Recognition of a putative pre-16S rRNA nuclease by a helical minibinder

A methionine lay at the heart of the site studied on this putative pre-16S rRNA nuclease from Alphaproteobacteria, in a largely nonpolar patch with charged edges. All structures and binding outcomes here were estimated from computer predictions, and none was measured.

Target sequence: MPSAIVPLEELQPLLRYRQRLLGLDLGSKTIGLALSDVERRIATPFETIRRSKFRDDAARLAKLIADFDVGALVIGLPLNMDGSLGPRAQATRAFARNLASLFATLPSGPGITFWDERLSTAAVTRFLIEQDASRARRAAIIDKMAAAYILQGALDRLARLADPERLS

Starting binder, 76 residues: QEFSEEFLEKVVKKFKKEYKKLKKKNPDSAYDEFLLFFFLFFFELFLALGEKISDESIFKFWEKVMIRMKEFIESQ

The two are predicted to dock like this:
């Protein structure tokens, strides 16, 4: 299946047995990354890419996708609270479209989906952290942790979709 | 250098107690509130120990605690 941007609800049929998901927290200077386990239950902070040219960043992602058998990317979508697209959300969508176009030339590229950060506490958590925004050391880890929070929300949603009668 | 099993058990016990309170108060939001509490705990843990302990060690501890809590929550 070529790489495509799909709704989260359509992701599960595209995933092969024991493929991982990769969560992305896209910033202007960095991309925070988190990885799921092979059962897609737990998200863990992984690493941070310092952004450069798009093709270099995409190559770094492509290597991680291959090394960890990643079936889909979950990209946090930082919508305004009223649901409108701000500059960050517009940039996030543009980045995803560029990845999808590049990965579509591959015979087996990952799916790409967005996680609406308003659907979980991720938006509240990021807001609170950004309000206390003075320490560079804290900034160095926040991207990875935010990516894990985003990915965990998506993993939990996928699990509920697979078993809609299960209660949390 | 690495978190002890004693500390892991202590932290897991604290999270289990907190989750039980959250579930009793509002079962529909308990997991989401737990997840927020989990994230804030690890954020504070990183701020307190991040210069003394490697990121990898903190992330391994994150995973261990979450595994234990997922097992607990699913057994409820």
């Amino acid at each position: 299946m070529p790489s495509a941007i799909v709704p989260l609800e359509e992701l599960q049929p595209l995933l092969r047995y024991r493929q991982r998901l990769l969560g992305l927290d896209l910033g202007s200077k960095t991309i925070g990354l988190a990885l799921s386990d092979v059962e897609r239950r737990i998200a863990t902070p992984f690493e941070t890419i310092r952004r450069s040219k798009f093709r270099d960043d995409a190559a770094r992602l492509a290597k991680l996708i291959a090394d960890f058998d990643v079936g889909a990317l979950v990209i946090g979508l930082p919508l305004n609270m009223d649901g409108s697209l701000g500059p960050r959300a517009q940039a996030t969508r543009a980045f995803a479209r560029n990845l999808a176009s590049l990965f579509a030339t591959l015979p087996s590229g990952p799916g790409i989906t967005f996680w609406d950060e308003r659907l979980s506490t991720a938006a509240v958590t990021r807001f609170l952290i950004e309000q206390d925004a003075s320490r560079a050391r804290r900034a160095a880890i926040i991207d990875k942790m935010a990516a894990a929070y985003i990915l965990q929300g998506a993993l939990d949603r996928l699990a509920r979709l697979a078993d809609p009668e299960r209660l949390s | 250098q690495e978190f002890s099993e004693e500390f892991l058990e202590k932290v897991v016990k604290k999270f289990k107690k907190e989750y039980k309170k959250l579930k009793k108060k509002n079962p529909d939001s308990a997991y989401d509130e737990f997840l927020l509490f989990f994230f804030l705990f690890f954020f504070e843990l990183f701020l307190a120990l991040g210069e003394k302990i490697s990121d990898e060690s903190i992330f391994k501890f994150w995973e261990k605690v979450m595994i234990r809590m997922k097992e607990f929550i699913e057994s409820q």

That methionine, target M145, met binder F39 and W62, while binder F59 lay against target P45, I141 and K144. At the edges, the binder made polar bonds to target R41, K144 and D156. A script chose the binder mutations, and each variant was built from and compared with the baseline, the best design so far.

1. The variant with L36N and L47Y scored about level with the baseline, which stayed in place. N36 traded leucine's contact with target T125 for one with A123 and a hydrogen bond to Y149. Y47 left target R138 and only brushed Q131 and D132. Neither leucine seemed essential.

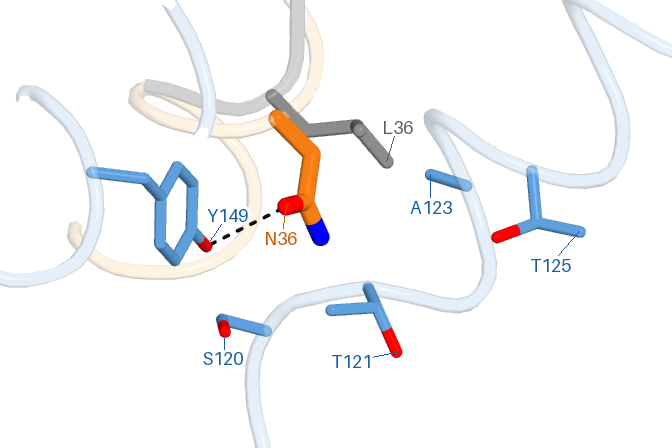
L36N near target A123, T125 and Y149, with the old side chain gray, the new one orange and target residues blue. Each close-up shows one of several predicted models, with close polar atoms joined by dashes; the discussion ignores those that don't recur across predictions.

2. Y31F with L35K underperformed in silico and was dropped. F31 still lay against target D156 but lacked the hydroxyl that had hydrogen-bonded to it. K35 replaced leucine's packing against target Y149 and Q152 with a salt bridge to D156. The lost hydrogen bond was a plausible cost, though neither mutation was isolated.

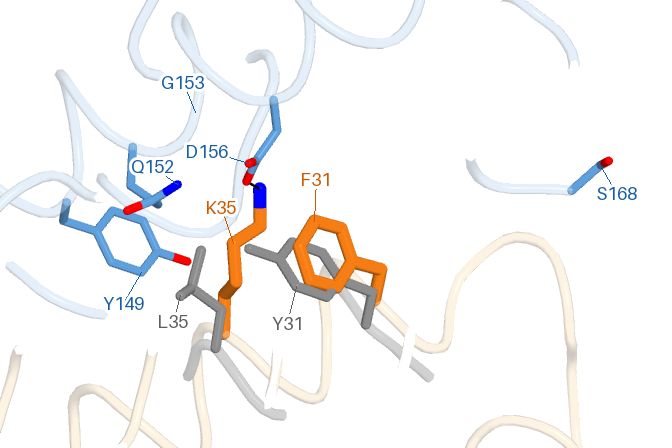
Y31F and L35K beside target Y149, Q152 and D156.

3. L36H and E74M left the modelled interface about as good as before and were not kept. H36 only skimmed target T125, which leucine had packed against, and M74 gave up a salt bridge to target R41. That ion pair appeared dispensable here.

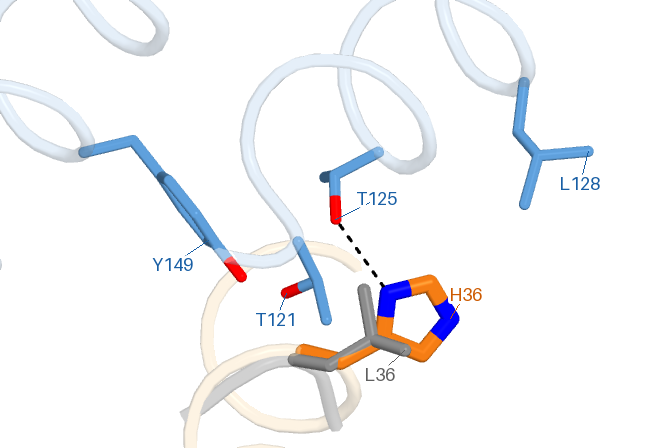
L36H with target T121, T125 and Y149.

4. With D32N and E51Q, the modelled interface deteriorated, so the baseline stood. Both mutations removed a negative charge from a position that scarcely reached the target. Binder F39 shifted from target T125 and I129 toward A148, but it had done so harmlessly in variant 3, leaving the decline unexplained.

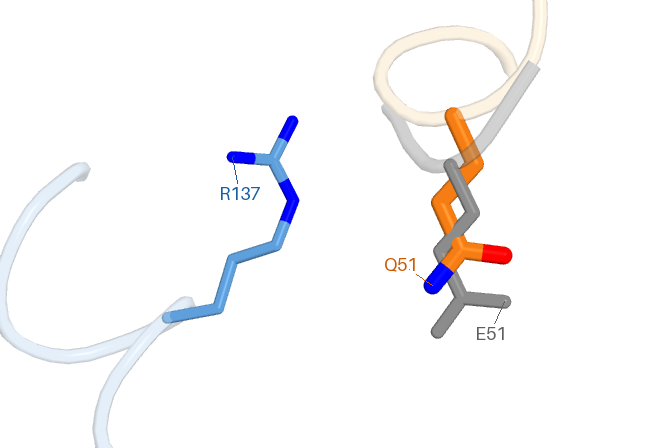
E51Q near target R137.

5. L35M plus F46Y made no clear difference in silico and was set aside. M35 loosened leucine's hold on target Y149 and Q152. Binder Y46 kept phenylalanine's contact with target I141 and added a hydrogen bond to R137. Gain and loss may have cancelled.

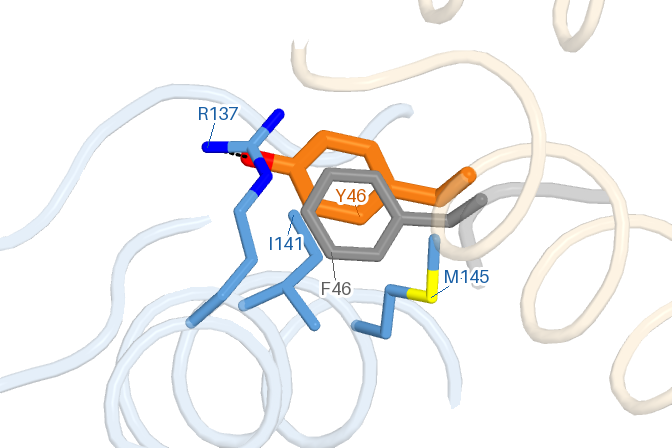
F46Y beside target R137 and I141.

6. Y19A and L47E scored on a par with the baseline and were not adopted. Binder position 19 had no stable contact either way. E47 still lay against target R138 and now formed a salt bridge with it, but also approached the negative D132, which may have offset the attraction.

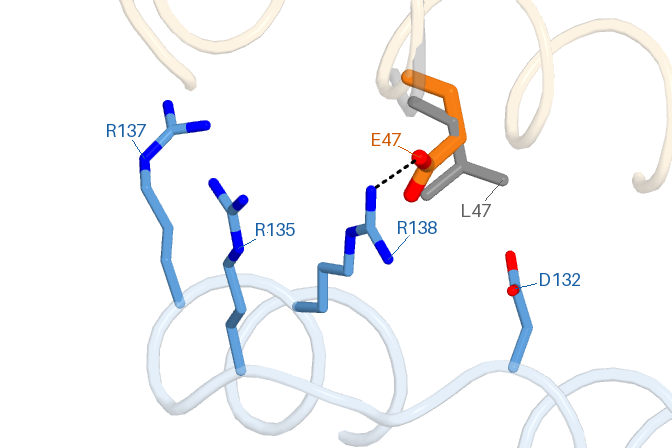
L47E with target D132 and R138.

7. The pair F59N and M66Y scored below the baseline and was discarded. N59 hydrogen-bonded to the backbone of target P45 but lost the ring's packing against P45, I141 and K144. Y66 kept target I42 and added Q152, while binder Y31 lost D156. A polar amide probably suited the nonpolar surface poorly, though either mutation could have been responsible.

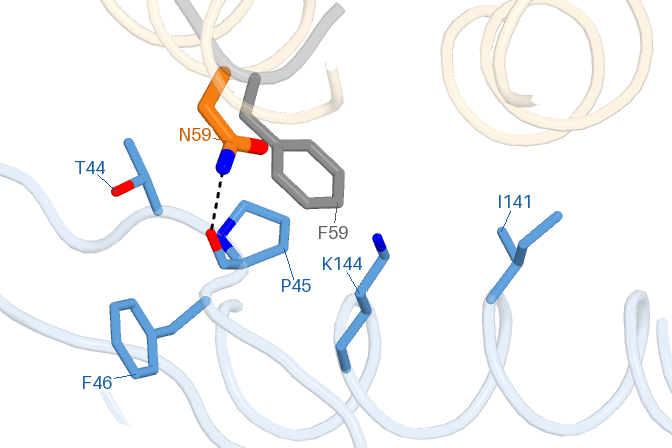
F59N facing target P45, I141 and K144.

8. L47K, D55S and E63A together matched the baseline's score roughly and went no further. K47 stayed against target R138 and formed a salt bridge with D132. S55 lost the bridge to target K144, and A63, like the glutamate before it, made only glancing contact. Binder position 47 had now tolerated either charge, consistent with its mixed surroundings.

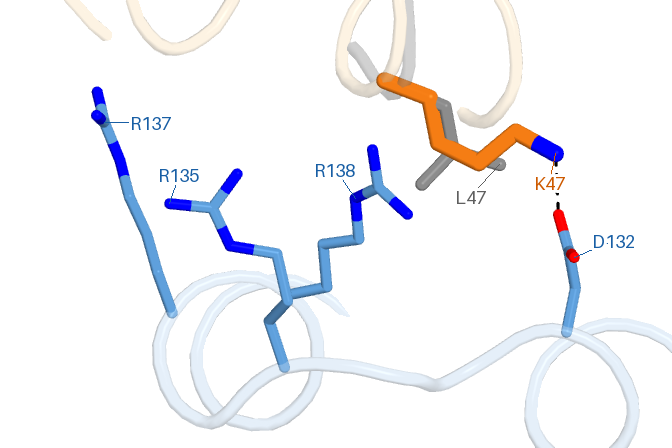
L47K with target D132 and R138.

9. The modelled interface deteriorated with F42Y and G50L, and neither was retained. Binder residue 42 just grazed target M145 in both forms. L50 added packing against target R138 and I141, while binder F39 lost I129. Replacing a loop glycine may have strained the backbone, but the contacts gave no clear cause.

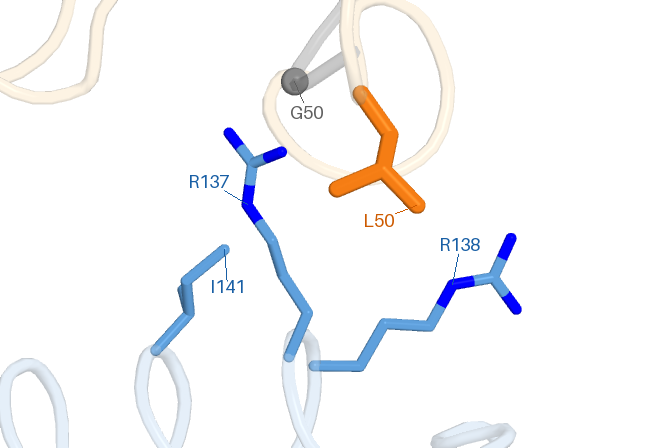
G50L near target R138 and I141.

10. Y31K with E51Y scored far below the baseline, which was unchanged. The binder could not be placed reliably, so no new contacts could be read. The mutations removed the tyrosine bonded to target D156 and a glutamate near target R137, and their effects could not be separated.

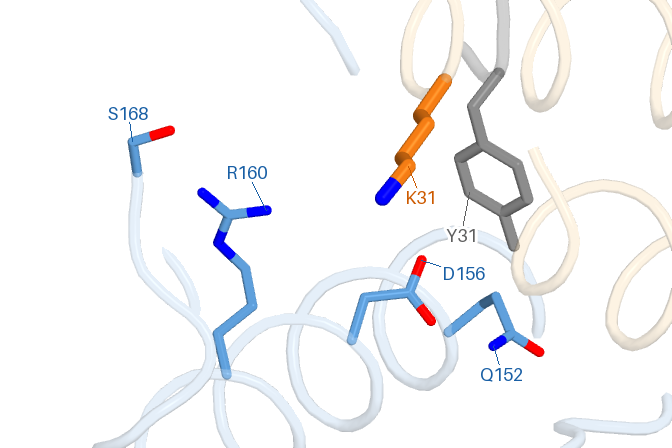
Y31K with target Q152, D156 and R160.

11. E63H and E71D outperformed the starting design in silico and gave a new baseline. Where glutamate had only brushed target T44, H63 lay against I42 and hydrogen-bonded to D37. D71 formed a salt bridge to target R41, whereas E71 had had no lasting partner. Either change could have helped secure this edge of the site.

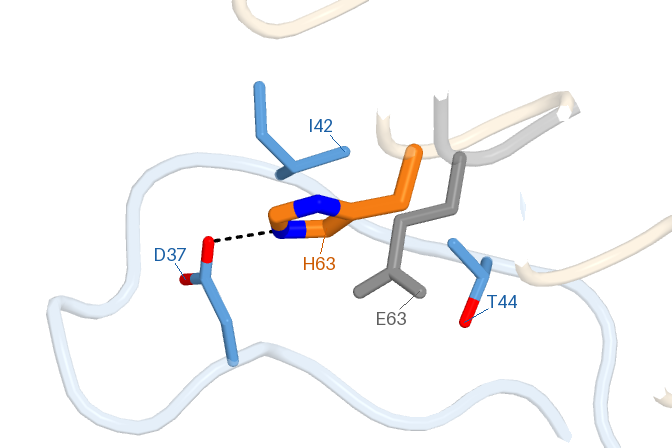
E63H beside target D37, I42 and T44.

12. With L35K and D55Q the modelled interface improved, and both were carried forward. K35 exchanged leucine's contact with target Q152 for packing against Y149 and a salt bridge to D156, a natural use of lysine's long stem and charged tip. Q55 held target K144 by a hydrogen bond instead of a salt bridge. This cast suspicion on Y31F in variant 2, although the backgrounds differed.

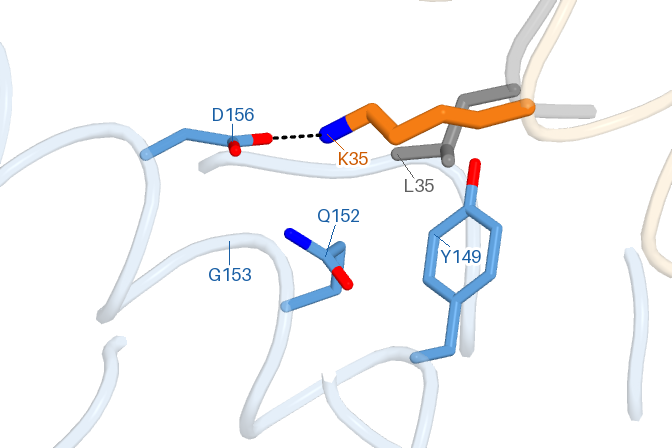
L35K with target Y149, Q152 and D156.

13. F39L combined with F59A underperformed in silico and was abandoned. L39 kept target M145 and Y149 but no longer reached T125. A59 retained only faint contact with target T44 and P45, losing I141 and K144. Shrinking both side chains probably left the nonpolar patch less well covered.

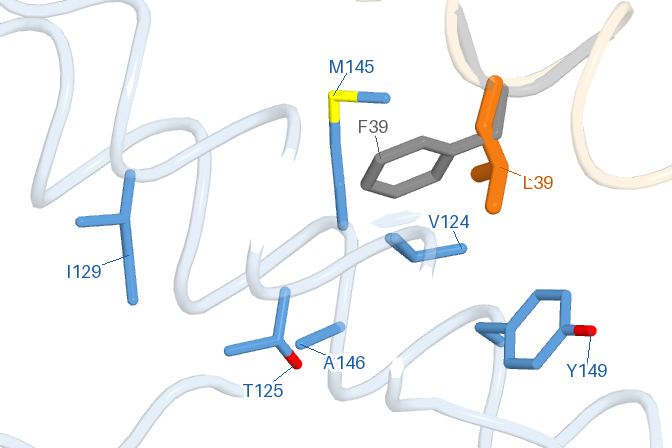
F39L among target T125, M145 and Y149.

14. A large deterioration of the modelled interface followed F59M and D71T, and the baseline held. M59 lay against the target's P45 and F46 but lost T44, I141 and K144. Uncharged T71 could not keep the salt bridge to target R41. Either loss may have contributed.

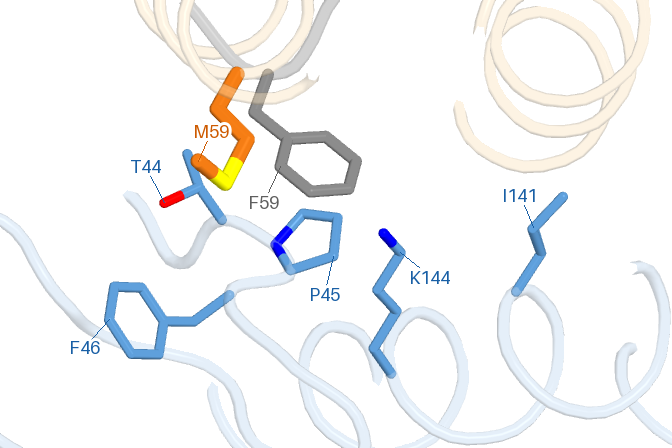
F59M with the target's P45, F46 and I141.

15. K35L and W62Q scored far below the baseline and were rejected. L35 regained target Q152 but lost the bridge to D156. W62 had covered target T44, P45, M145 and A148 while hydrogen-bonding to the backbone of A43, and Q62 kept only P45. Since leucine had served at position 35 before, losing the indole was probably the greater cost.

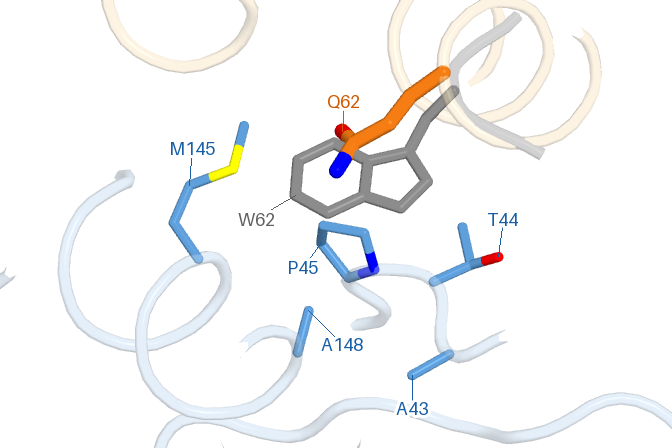
W62Q facing target A43, P45, M145 and A148.

16. The variant carrying L36V, E51D and F59P underperformed by a wide margin in silico and was not kept. V36 and D51 turned marginal contacts into packing against target T121 and a salt bridge to R137, respectively. P59, however, hardly reached target T44 and P45 and lost I141 and K144. The binder's K35 bridge to target D156 and Q55 bond to target K144 also broke, suggesting a shifted fit.

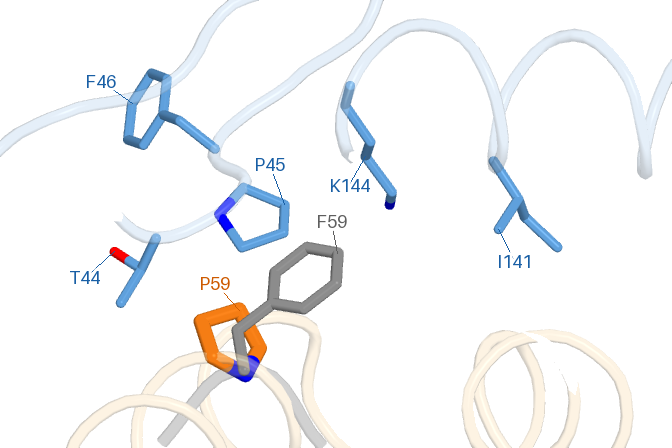
F59P near target T44, P45 and I141.

17. L36F with Q55E scored below the baseline, which again stood. F36 pressed against target V124, where leucine had made only light contacts nearby, and E55 turned the hydrogen bond to target K144 into a salt bridge. These apparent gains did not explain the decline.

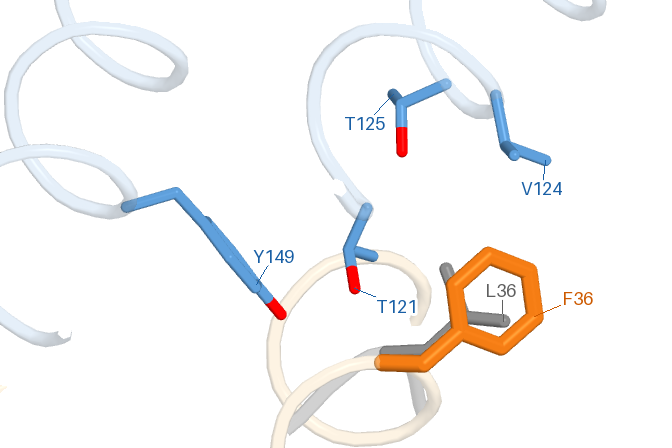
L36F with target T121, V124 and Y149.

18. L36V, F46A and F59P outperformed the baseline in silico, and all were kept. V36 again met target T121, but P59 now sat against P45 and I141, retaining part of phenylalanine's footprint. Binder A46 largely released target I141, which binder S54 now touched and whose backbone hydrogen-bonded to binder E51. Binder F42 settled against target M145. Variant 16 had differed only in having D51 and F46, so removing that ring, keeping the longer glutamate, or both apparently let the proline fit.

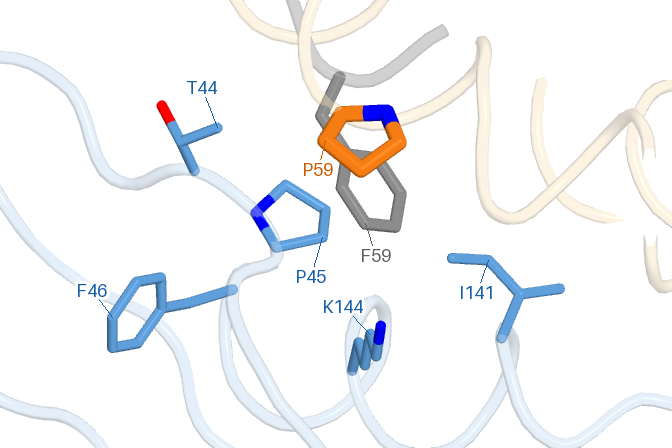
F59P with target P45, I141 and K144.

Variant 18 was the best design overall. It carried L35K, L36V, F46A, D55Q, F59P, E63H and E71D, scored far above the start, and had a confidently predicted interface.

Final binder: QEFSEEFLEKVVKKFKKEYKKLKKKNPDSAYDEFKVFFFLFFFELALALGEKISQESIPKFWHKVMIRMKDFIESQ

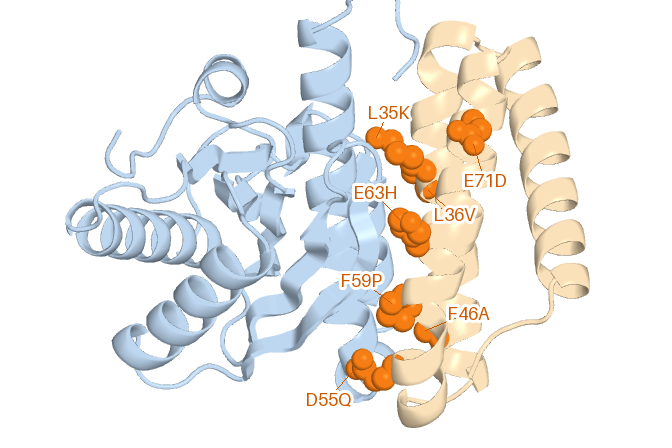
The final complex, with the target pale blue, the binder pale orange and side chains that differ from the start as orange spheres.

The predictions favored an aromatic core around target M145, with binder W62 spanning P45 to A148 and bonding to the A43 backbone, and binder F39 covering T125, I129 and Y149. Target I141 was best served by binder P59 together with A46 and E51, while target T121 accommodated binder V36.

At the edges, the favored partners were binder Y31, K35 and K70 for target D156, binder D71 for target R41, neutral binder Q55 for target K144, and binder H63 by target I42 and T44. Binder position 47 tolerated varied chemistry.

Because mutations came in groups, the cautions remain inferences. The predictions disfavored variants that shrank binder F39 or W62, removed the Y31 hydroxyl, replaced E51 or G50, put a phenylalanine at 36, or changed F59 while binder F46 remained. Added salt bridges alone were no guarantee of stronger predicted binding.